# Mutating a helical minibinder against ribosomal protein uS4

This site on small ribosomal subunit protein uS4 mixes exposed aromatic and aliphatic side chains with many lysines and arginines. A binder has to cover the hydrophobic surface while leaving the positive charges either solvated or paired.

Target sequence: MGGLKKPKKKYLAGKPKKIWNKQLLLEELQLMGEYGLRNKKELWLARARLKWIVRRARALLSMTAEERAPLEVPFKEKLYKMGFIEDPNVPLDRILSLDVRAILERRLQTLVFRMGLAKSIHHARQLVVHGHVLVAGRRVTSPGFLVPRELEDKITIEQ

The starting binder has 63 residues and meets the site with two helices and the loop between them.

Starting sequence: QSVVERGLDALFDLLMRVDTGDFDYWMKVEDAIFEVHELLDDDSSDESIRREARRIIRRARRR

This is the structural model for those sequences.
Amino acid sequence: MGGLKKPKKKYLAGKPKKIWNKQLLLEELQLMGEYGLRNKKELWLARARLKWIVRRARALLSMTAEERAPLEVPFKEKLYKMGFIEDPNVPLDRILSLDVRAILERRLQTLVFRMGLAKSIHHARQLVVHGHVLVAGRRVTSPGFLVPRELEDKITIEQ
Amino acid sequence: QSVVERGLDALFDLLMRVDTGDFDYWMKVEDAIFEVHELLDDDSSDESIRREARRIIRRARRR
């Protein structure tokens, strides 16, 4: 009995009774399996990053062309350098339609798997967590570390 | 928007100003993001959680 947290009333009322809650749950389970995520917090962090990116893009679109010009280029260049977009010249409208997968693909765990350094997404997670992965010579043990494009070819495995 | 969520937004904004070629500082800010995000499981209304989040963000802003 001690140590159990009561869920907030608002959470309980909103979650089990709505159709979109079931669709949301199925999407979360698919993404967690696809990217080897351990818990919903890892997905929520990726969604928070995407939400911030989209919010910034909307703010830029609401500006006059003169206000937007000095801000748009650095923003898009940064998204390109982080690997979220493949072309630093994409229109802001395309950034509004980015999927959370664009963020999840940049996770160190995901890149270790995609590059063939691990046999599975789960093996990739174990390599990272247990300290076998180096990024630019630095040991990184966070599977969710987002790897900039420049560091992609500097990921190595240490025995 | 909770304190933790505002803290994450502040760190995302900081990353926009960090040069990707400054890899040590980039890594430091990413570590701060994970630290603040780990506070999400705790009651975000707790003043000690708010203070810890602010401390993490202050540390990240120092080069």
């Amino acid at each position: 009995m001690g140590g159990l947290k009561k869920p907030k009333k608002k959470y309980l009322a909103g979650k089990p009774k709505k159709i979109w809650n079931k669709q949301l749950l199925l999407e979360e389970l698919q993404l967690m399996g696809e990217y080897g995520l351990r818990n919903k917090k890892e997905l929520w962090l990726a969604r928070a990053r995407l939400k911030w990116i989209v919010r910034r893009a909307r703010a830029l679109l609401s500006m006059t062309a003169e206000e937007r010009a000095p801000l748009e280029v650095p923003f898009k260049e940064k998204l390109y350098k982080m690997g979220f977009i493949e072309d630093p010249n994409v229109p802001l409208d395309r950034i509004l339609s980015l999927d959370v997968r664009a963020i999840l693909e940049r996770r160190l765990q995901t890149l270790v798997f995609r590059m063939g350094l691990a046999k599975s997404i789960h093996h990739a997670r174990q390599l990272v967590v247990h300290g076998h992965v180096l990024v630019a010579g630095r040991r990184v043990t966070s599977p969710g570390f987002l790897v900039p494009r420049e560091l992609e070819d500097k990921i190595t495995i240490e025995q | 928007q909770s304190v933790v969520e505002r803290g994450l937004d502040a760190l995302f904004d900081l990353l926009m100003r960090v040069d990707t070629g400054d890899f040590d500082y980039w890594m430091k800010v990413e570590d701060a993001i994970f630290e603040v995000h780990e506070l999400l499981d705790d009651d975000s209304s707790d003043e000690s959680i708010r203070r810890e989040a602010r401390r993490i963000i202050r540390r990240a802003r120092r080069r």

All structures and binding changes described here are computational predictions, not experimental observations. Each round mutates the running best and is compared with it.

## Round 1: E38D

E38D, in the binder's second helix, is predicted to improve binding and is carried forward. The shorter side chain keeps its negative charge and, like the glutamate, only grazes target K41. Elsewhere, binder M27 loses contact with target V140. These contacts do not explain the gain.

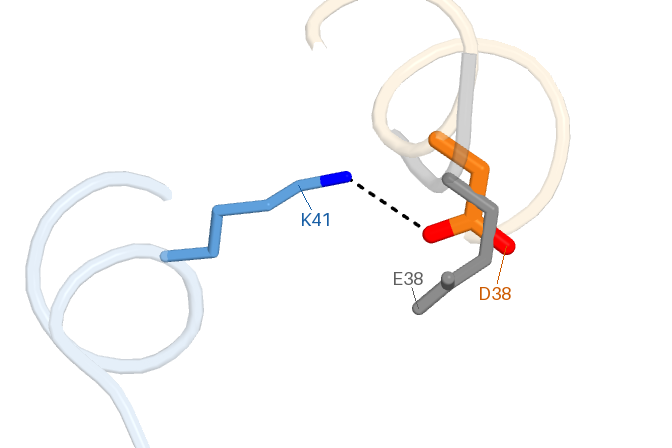
E38D beside target K41, with the old side chain in gray, the new one in orange and the target in blue. These views use one predicted model apiece and draw its polar contacts as dashes; the text goes by what most predictions agree on, which may be fewer bonds.

## Round 2: M27Q

M27Q brings a large predicted loss and is dropped. The second-helix methionine rests against target F145, whereas the glutamine variant cannot be placed reliably. An amide is probably a poor substitute for a nonpolar thioether against this ring.

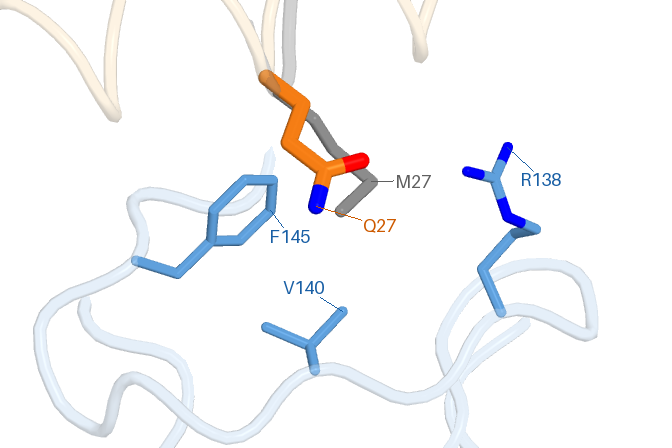
M27Q laid onto the earlier design's pose, with target R138, V140 and F145.

## Round 3: F34M and D41A

Together, F34M and D41A leave predicted binding about level, and neither is kept. In the second helix, methionine retains the phenylalanine's contacts with target S142, G144 and F145 but misses L45. Alanine still touches target K41 without the aspartate's salt bridge. Binder D42 now pairs with that lysine, which may compensate.

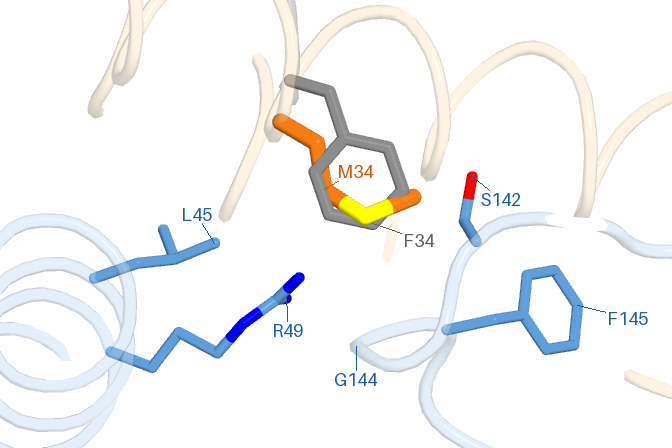
F34M with target L45, R49, S142, G144 and F145.

## Round 4: F12Q

F12Q is predicted to impair binding severely, so phenylalanine stays. From the first helix, its ring lies against target L45, A48, R49 and W52. The variant has no dependable bound structure, plausibly because a smaller, polar group cannot cover this largely hydrophobic patch.

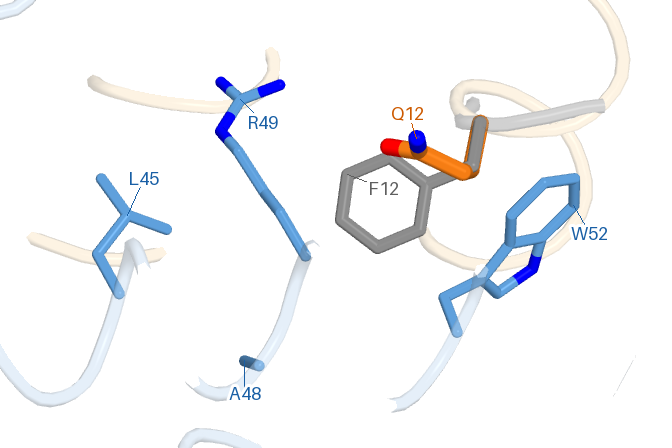
F12Q with target L45, A48, R49 and W52.

## Round 5: R17Q and D31N

R17Q with D31N gives a predicted gain, and both enter the running best. Binder position 17 only brushes target K78 before and after, while position 31 goes from no steady contact to a light touch on target S142. Binder E30 gains a hydrogen bond to the backbone of target L146. Removing a positive charge near a lysine may help, but neither mutation can be credited separately.

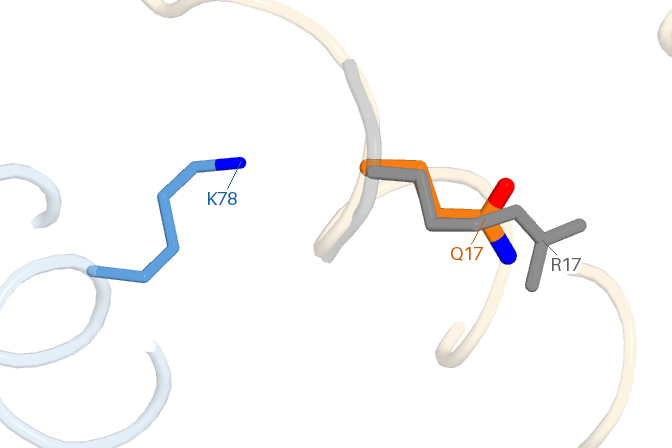
R17Q with target K78.

## Round 6: M16F

M16F is predicted to improve binding and is adopted. Near the end of the first helix, methionine contacts target W52, F75, K78 and M82. Phenylalanine keeps these, along with the backbone hydrogen bond to target K78, and also reaches L79. The larger, rigid ring probably fills this hydrophobic pocket more completely.

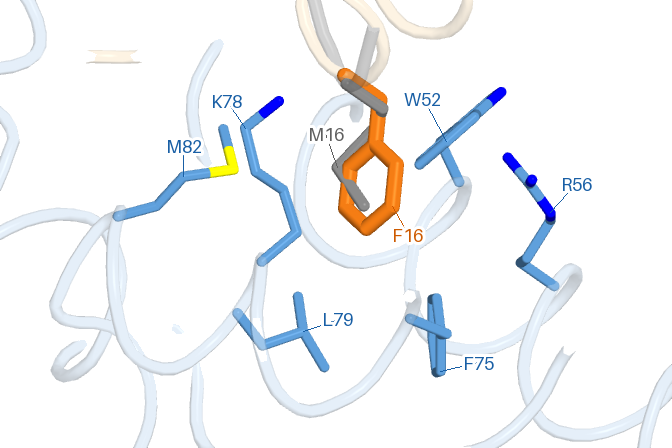
M16F with target W52, R56, F75, K78, L79 and M82.

## Round 7: L15Q

Predicted binding hardly moves with L15Q, which is not kept. The first-helix leucine only skims target R49, K78, M82 and L146. Glutamine hydrogen-bonds to target R49 and leans on M82, but the cost of desolvating its amide may cancel the benefit.

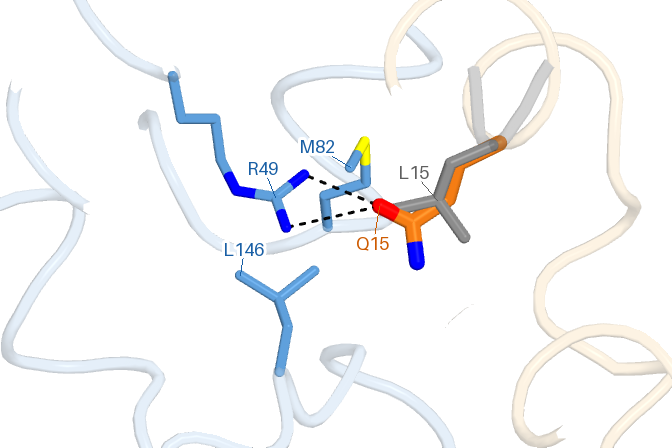
L15Q with target R49, M82 and L146.

## Round 8: T20V

T20V, in the binder's loop, produces a predicted loss and is discarded. Threonine sits against target K78, K81 and P148 and hydrogen-bonds to E150. Valine, similar in shape but without the hydroxyl, touches target K81, P148 and E150. Leaving that carboxylate without a hydrogen bond from the loop is a likely cost.

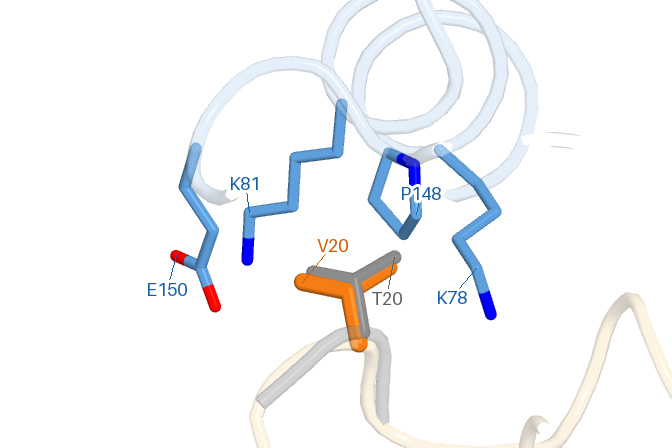
T20V with target K78, K81, P148 and E150.

## Round 9: L40M

L40M makes no appreciable difference to predicted binding, and leucine remains. At the end of the second helix, either residue contacts target K41 and W44, suggesting that these similarly sized nonpolar chains do the same job.

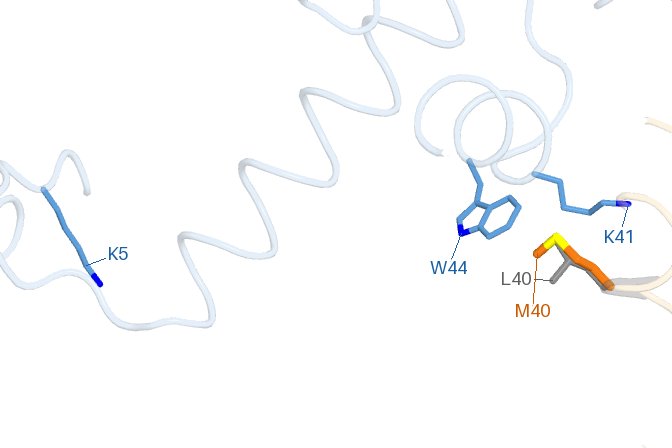
L40M with target K5, K41 and W44.

## Round 10: D13F and G21H

The pair D13F and G21H is neutral for predicted binding and is set aside. In the first helix, phenylalanine preserves the contact with target W52 but gives up the salt bridge to R56. In the loop, histidine hydrogen-bonds to target E150, which glycine scarcely reaches. The effects may offset each other, or both may be small.

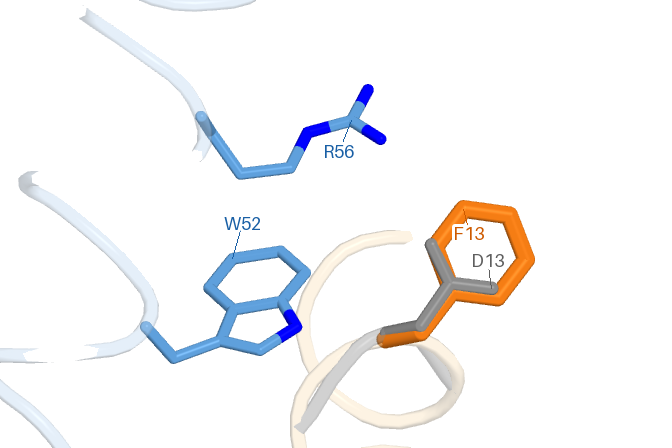
D13F with target W52 and R56.

## Round 11: D9F and H37L

With D9F and H37L, predicted binding is essentially unchanged, so the running best stands. Binder F9 stays on target W52 and trades the aspartate's salt bridge with R55 for packing against A48, K51 and R55. Binder L37 keeps the histidine's contacts with target K41, W44 and L45 but loses its hydrogen bond to the K41 backbone. Added nonpolar contact may balance the lost polar interactions.

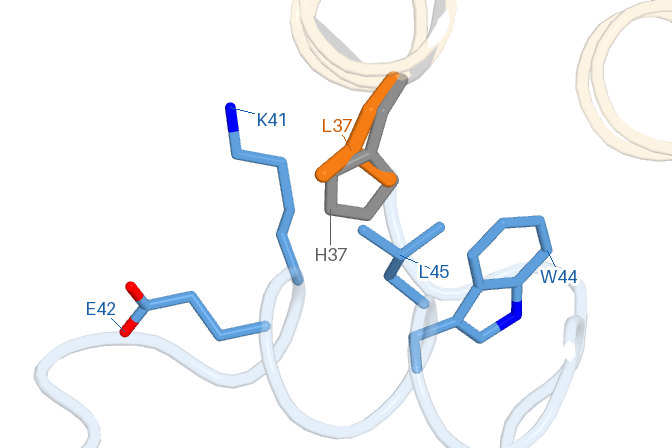
H37L with target K41, E42, W44 and L45.

## Round 12: E30W

A large predicted loss follows E30W, which is rejected. The second-helix glutamate forms a salt bridge with target R49, lies against F145 and L146, and hydrogen-bonds to the L146 backbone. The variant yields no trustworthy pose. Tryptophan lacks the carboxylate for those polar interactions and may also be too bulky.

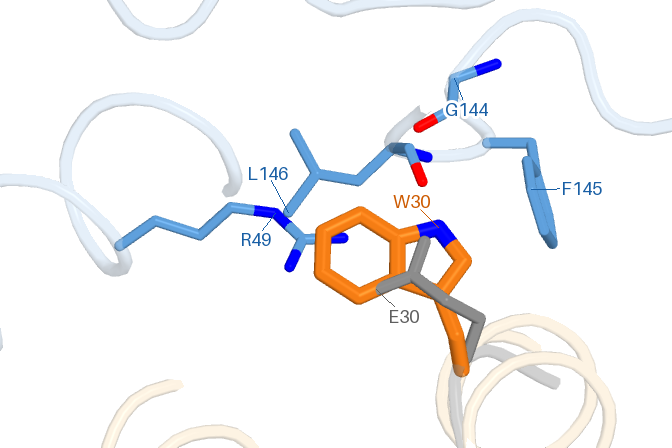
E30W laid onto the earlier design's pose, with target R49, G144, F145 and L146.

## Round 13: E5K and D43E

E5K and D43E leave predicted binding much as it is, and neither is retained. Binder E5 touches target W44, whereas the lysine sits near the like charge of target K51. Binder position 43 has no steady contact in either form. The repulsion may be tolerated because water screens charges at the interface edge.

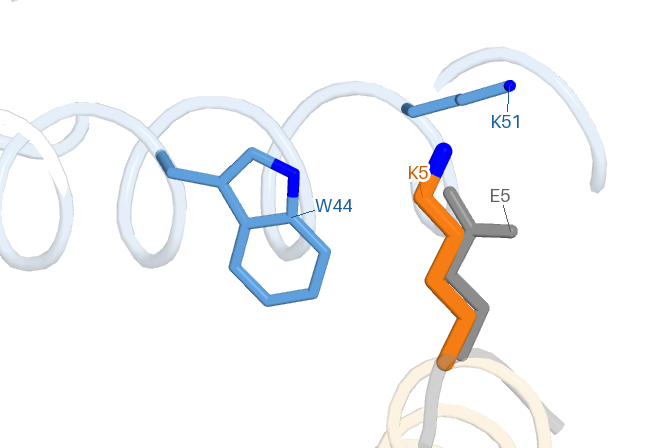
E5K with target W44 and K51.

## Round 14: L15E and T20A

Combining L15E with T20A gives neither a predicted gain nor a loss, and the pair is not kept. Unlike the loosely engaged leucine, binder E15 forms a salt bridge with target R49 and rests on M82. Alanine contacts target P148, E150 and L151 without threonine's hydrogen bond, but the backbone of binder G21 now bonds to target E150. Either new polar interaction could explain why losing the hydroxyl is tolerated here, unlike in T20V.

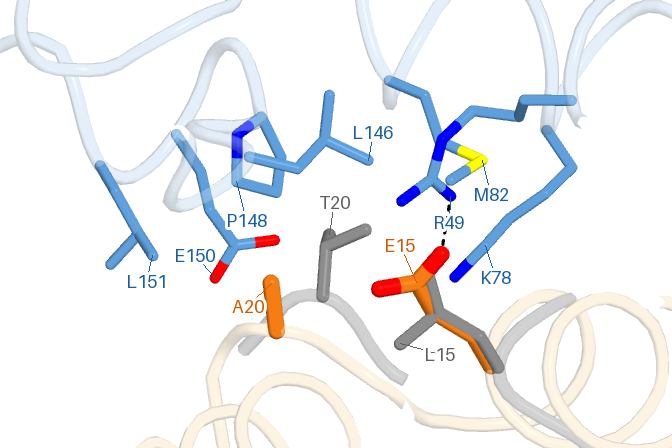
T20A and L15E with target R49, K78, M82, L146, P148, E150 and L151.

## Round 15: T20Q and E30I

T20Q with E30I is predicted to impair binding greatly, and both are dropped. No reliable complex emerges. Isoleucine cannot reproduce the glutamate's bonds to target R49 and the L146 backbone, and glutamine may fit poorly in threonine's place beside target E150. The E30W result casts suspicion on position 30, though this round does not separate the mutations.

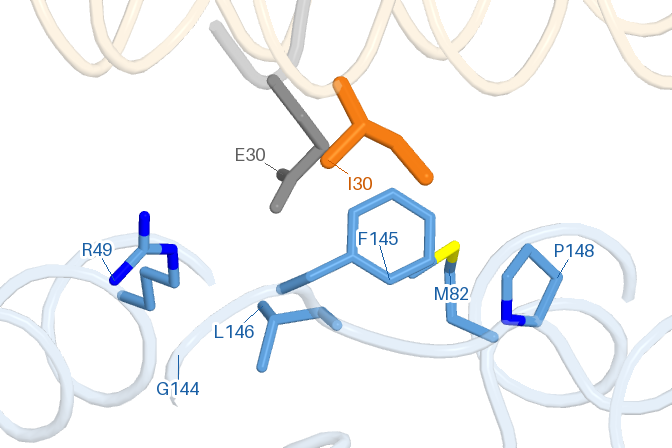
E30I with target R49, M82, G144, F145, L146 and P148.

## Round 16: F16E

F16E causes a predicted loss, so the ring stays. Glutamate retains contact with target W52 and the backbone hydrogen bond to K78, and it adds a salt bridge to R56. However, packing against target F75, K78, L79 and M82 disappears. The ion pair apparently cannot repay vacating the pocket.

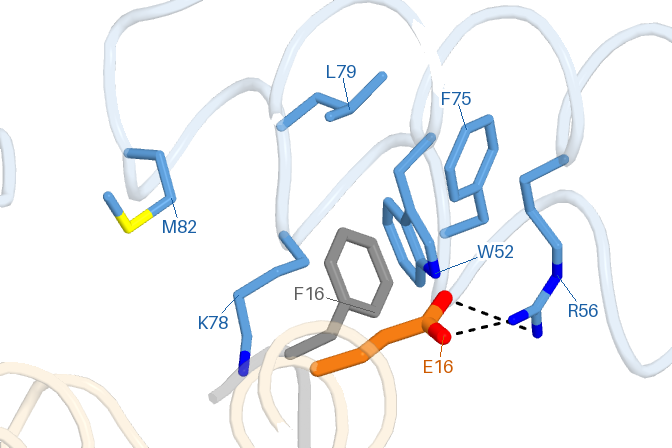
F16E with target W52, R56, F75, K78, L79 and M82.

## Round 17: F12Y

F12Y is predicted to impair binding sharply and is discarded. Although it adds only a hydroxyl, the variant cannot be positioned with confidence. Taken with F12Q, this suggests that the patch formed by target L45, A48, R49 and W52 accommodates a polar tip poorly.

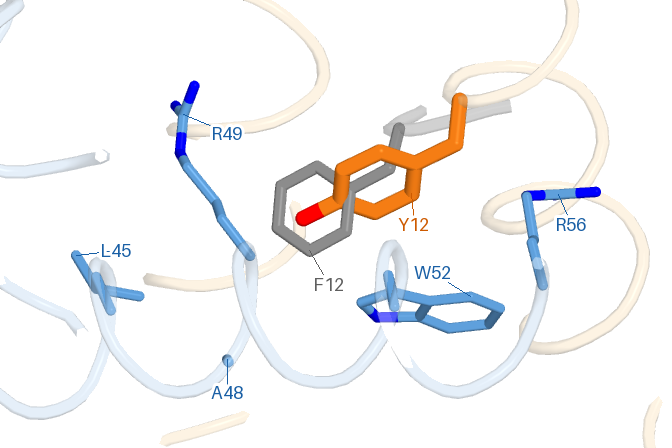
F12Y with target L45, A48, R49, W52 and R56.

## Round 18: G21Y

G21Y results in a large predicted loss, and glycine is retained. Tyrosine lies against and hydrogen-bonds to target E150, which glycine hardly touches, while binder E5 loses contact with target W44. The contacts do not account for so large a drop. Histidine is tolerated here alongside D13F, so a strict need for glycine is unlikely.

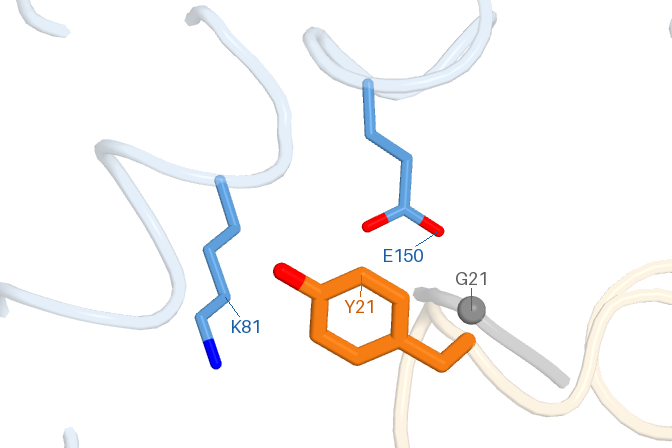
G21Y with target K81 and E150.

## The final design: M16F, R17Q, D31N and E38D

The overall best is the design from round 6. It is predicted to bind far better than the start, and its interface is modelled with confidence.

Final sequence: QSVVERGLDALFDLLFQVDTGDFDYWMKVENAIFEVHDLLDDDSSDESIRREARRIIRRARRR

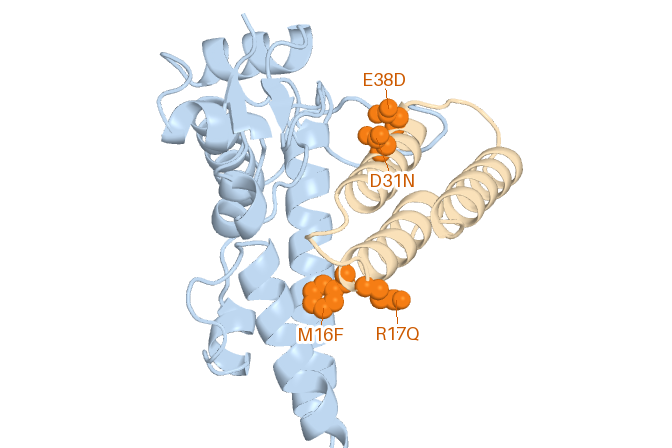
The final complex, with the target in pale blue, the binder in pale orange and the side chains that differ from the start as orange spheres.

## What this target wants from a binder

The predictions favor nonpolar side chains at the center of the interface. Binder F12 covers target L45, A48, R49 and W52, binder F16 fills the pocket lined by target W52, F75, L79 and M82, and binder M27 lies on target F145. Binder F23 and W26 also contact that ring, though neither is tested by mutation.

Among polar groups, the predictions favor glutamate at binder position 30, facing target R49 and the L146 backbone, and a hydrogen-bond donor in the loop, such as T20, for target E150. Binder D9, D13 and D41 pair with target R55, R56 and K41, respectively, but each can be replaced within a double mutation at no net predicted cost. Binder positions 15 and 40 also allow some variation.

The changes to avoid are polar groups at binder positions 12, 16 and 27, a hydrophobic replacement for E30, valine at 20 and tyrosine at 21. An extra hydrogen bond or salt bridge does not by itself ensure a predicted gain, especially when it costs hydrophobic packing.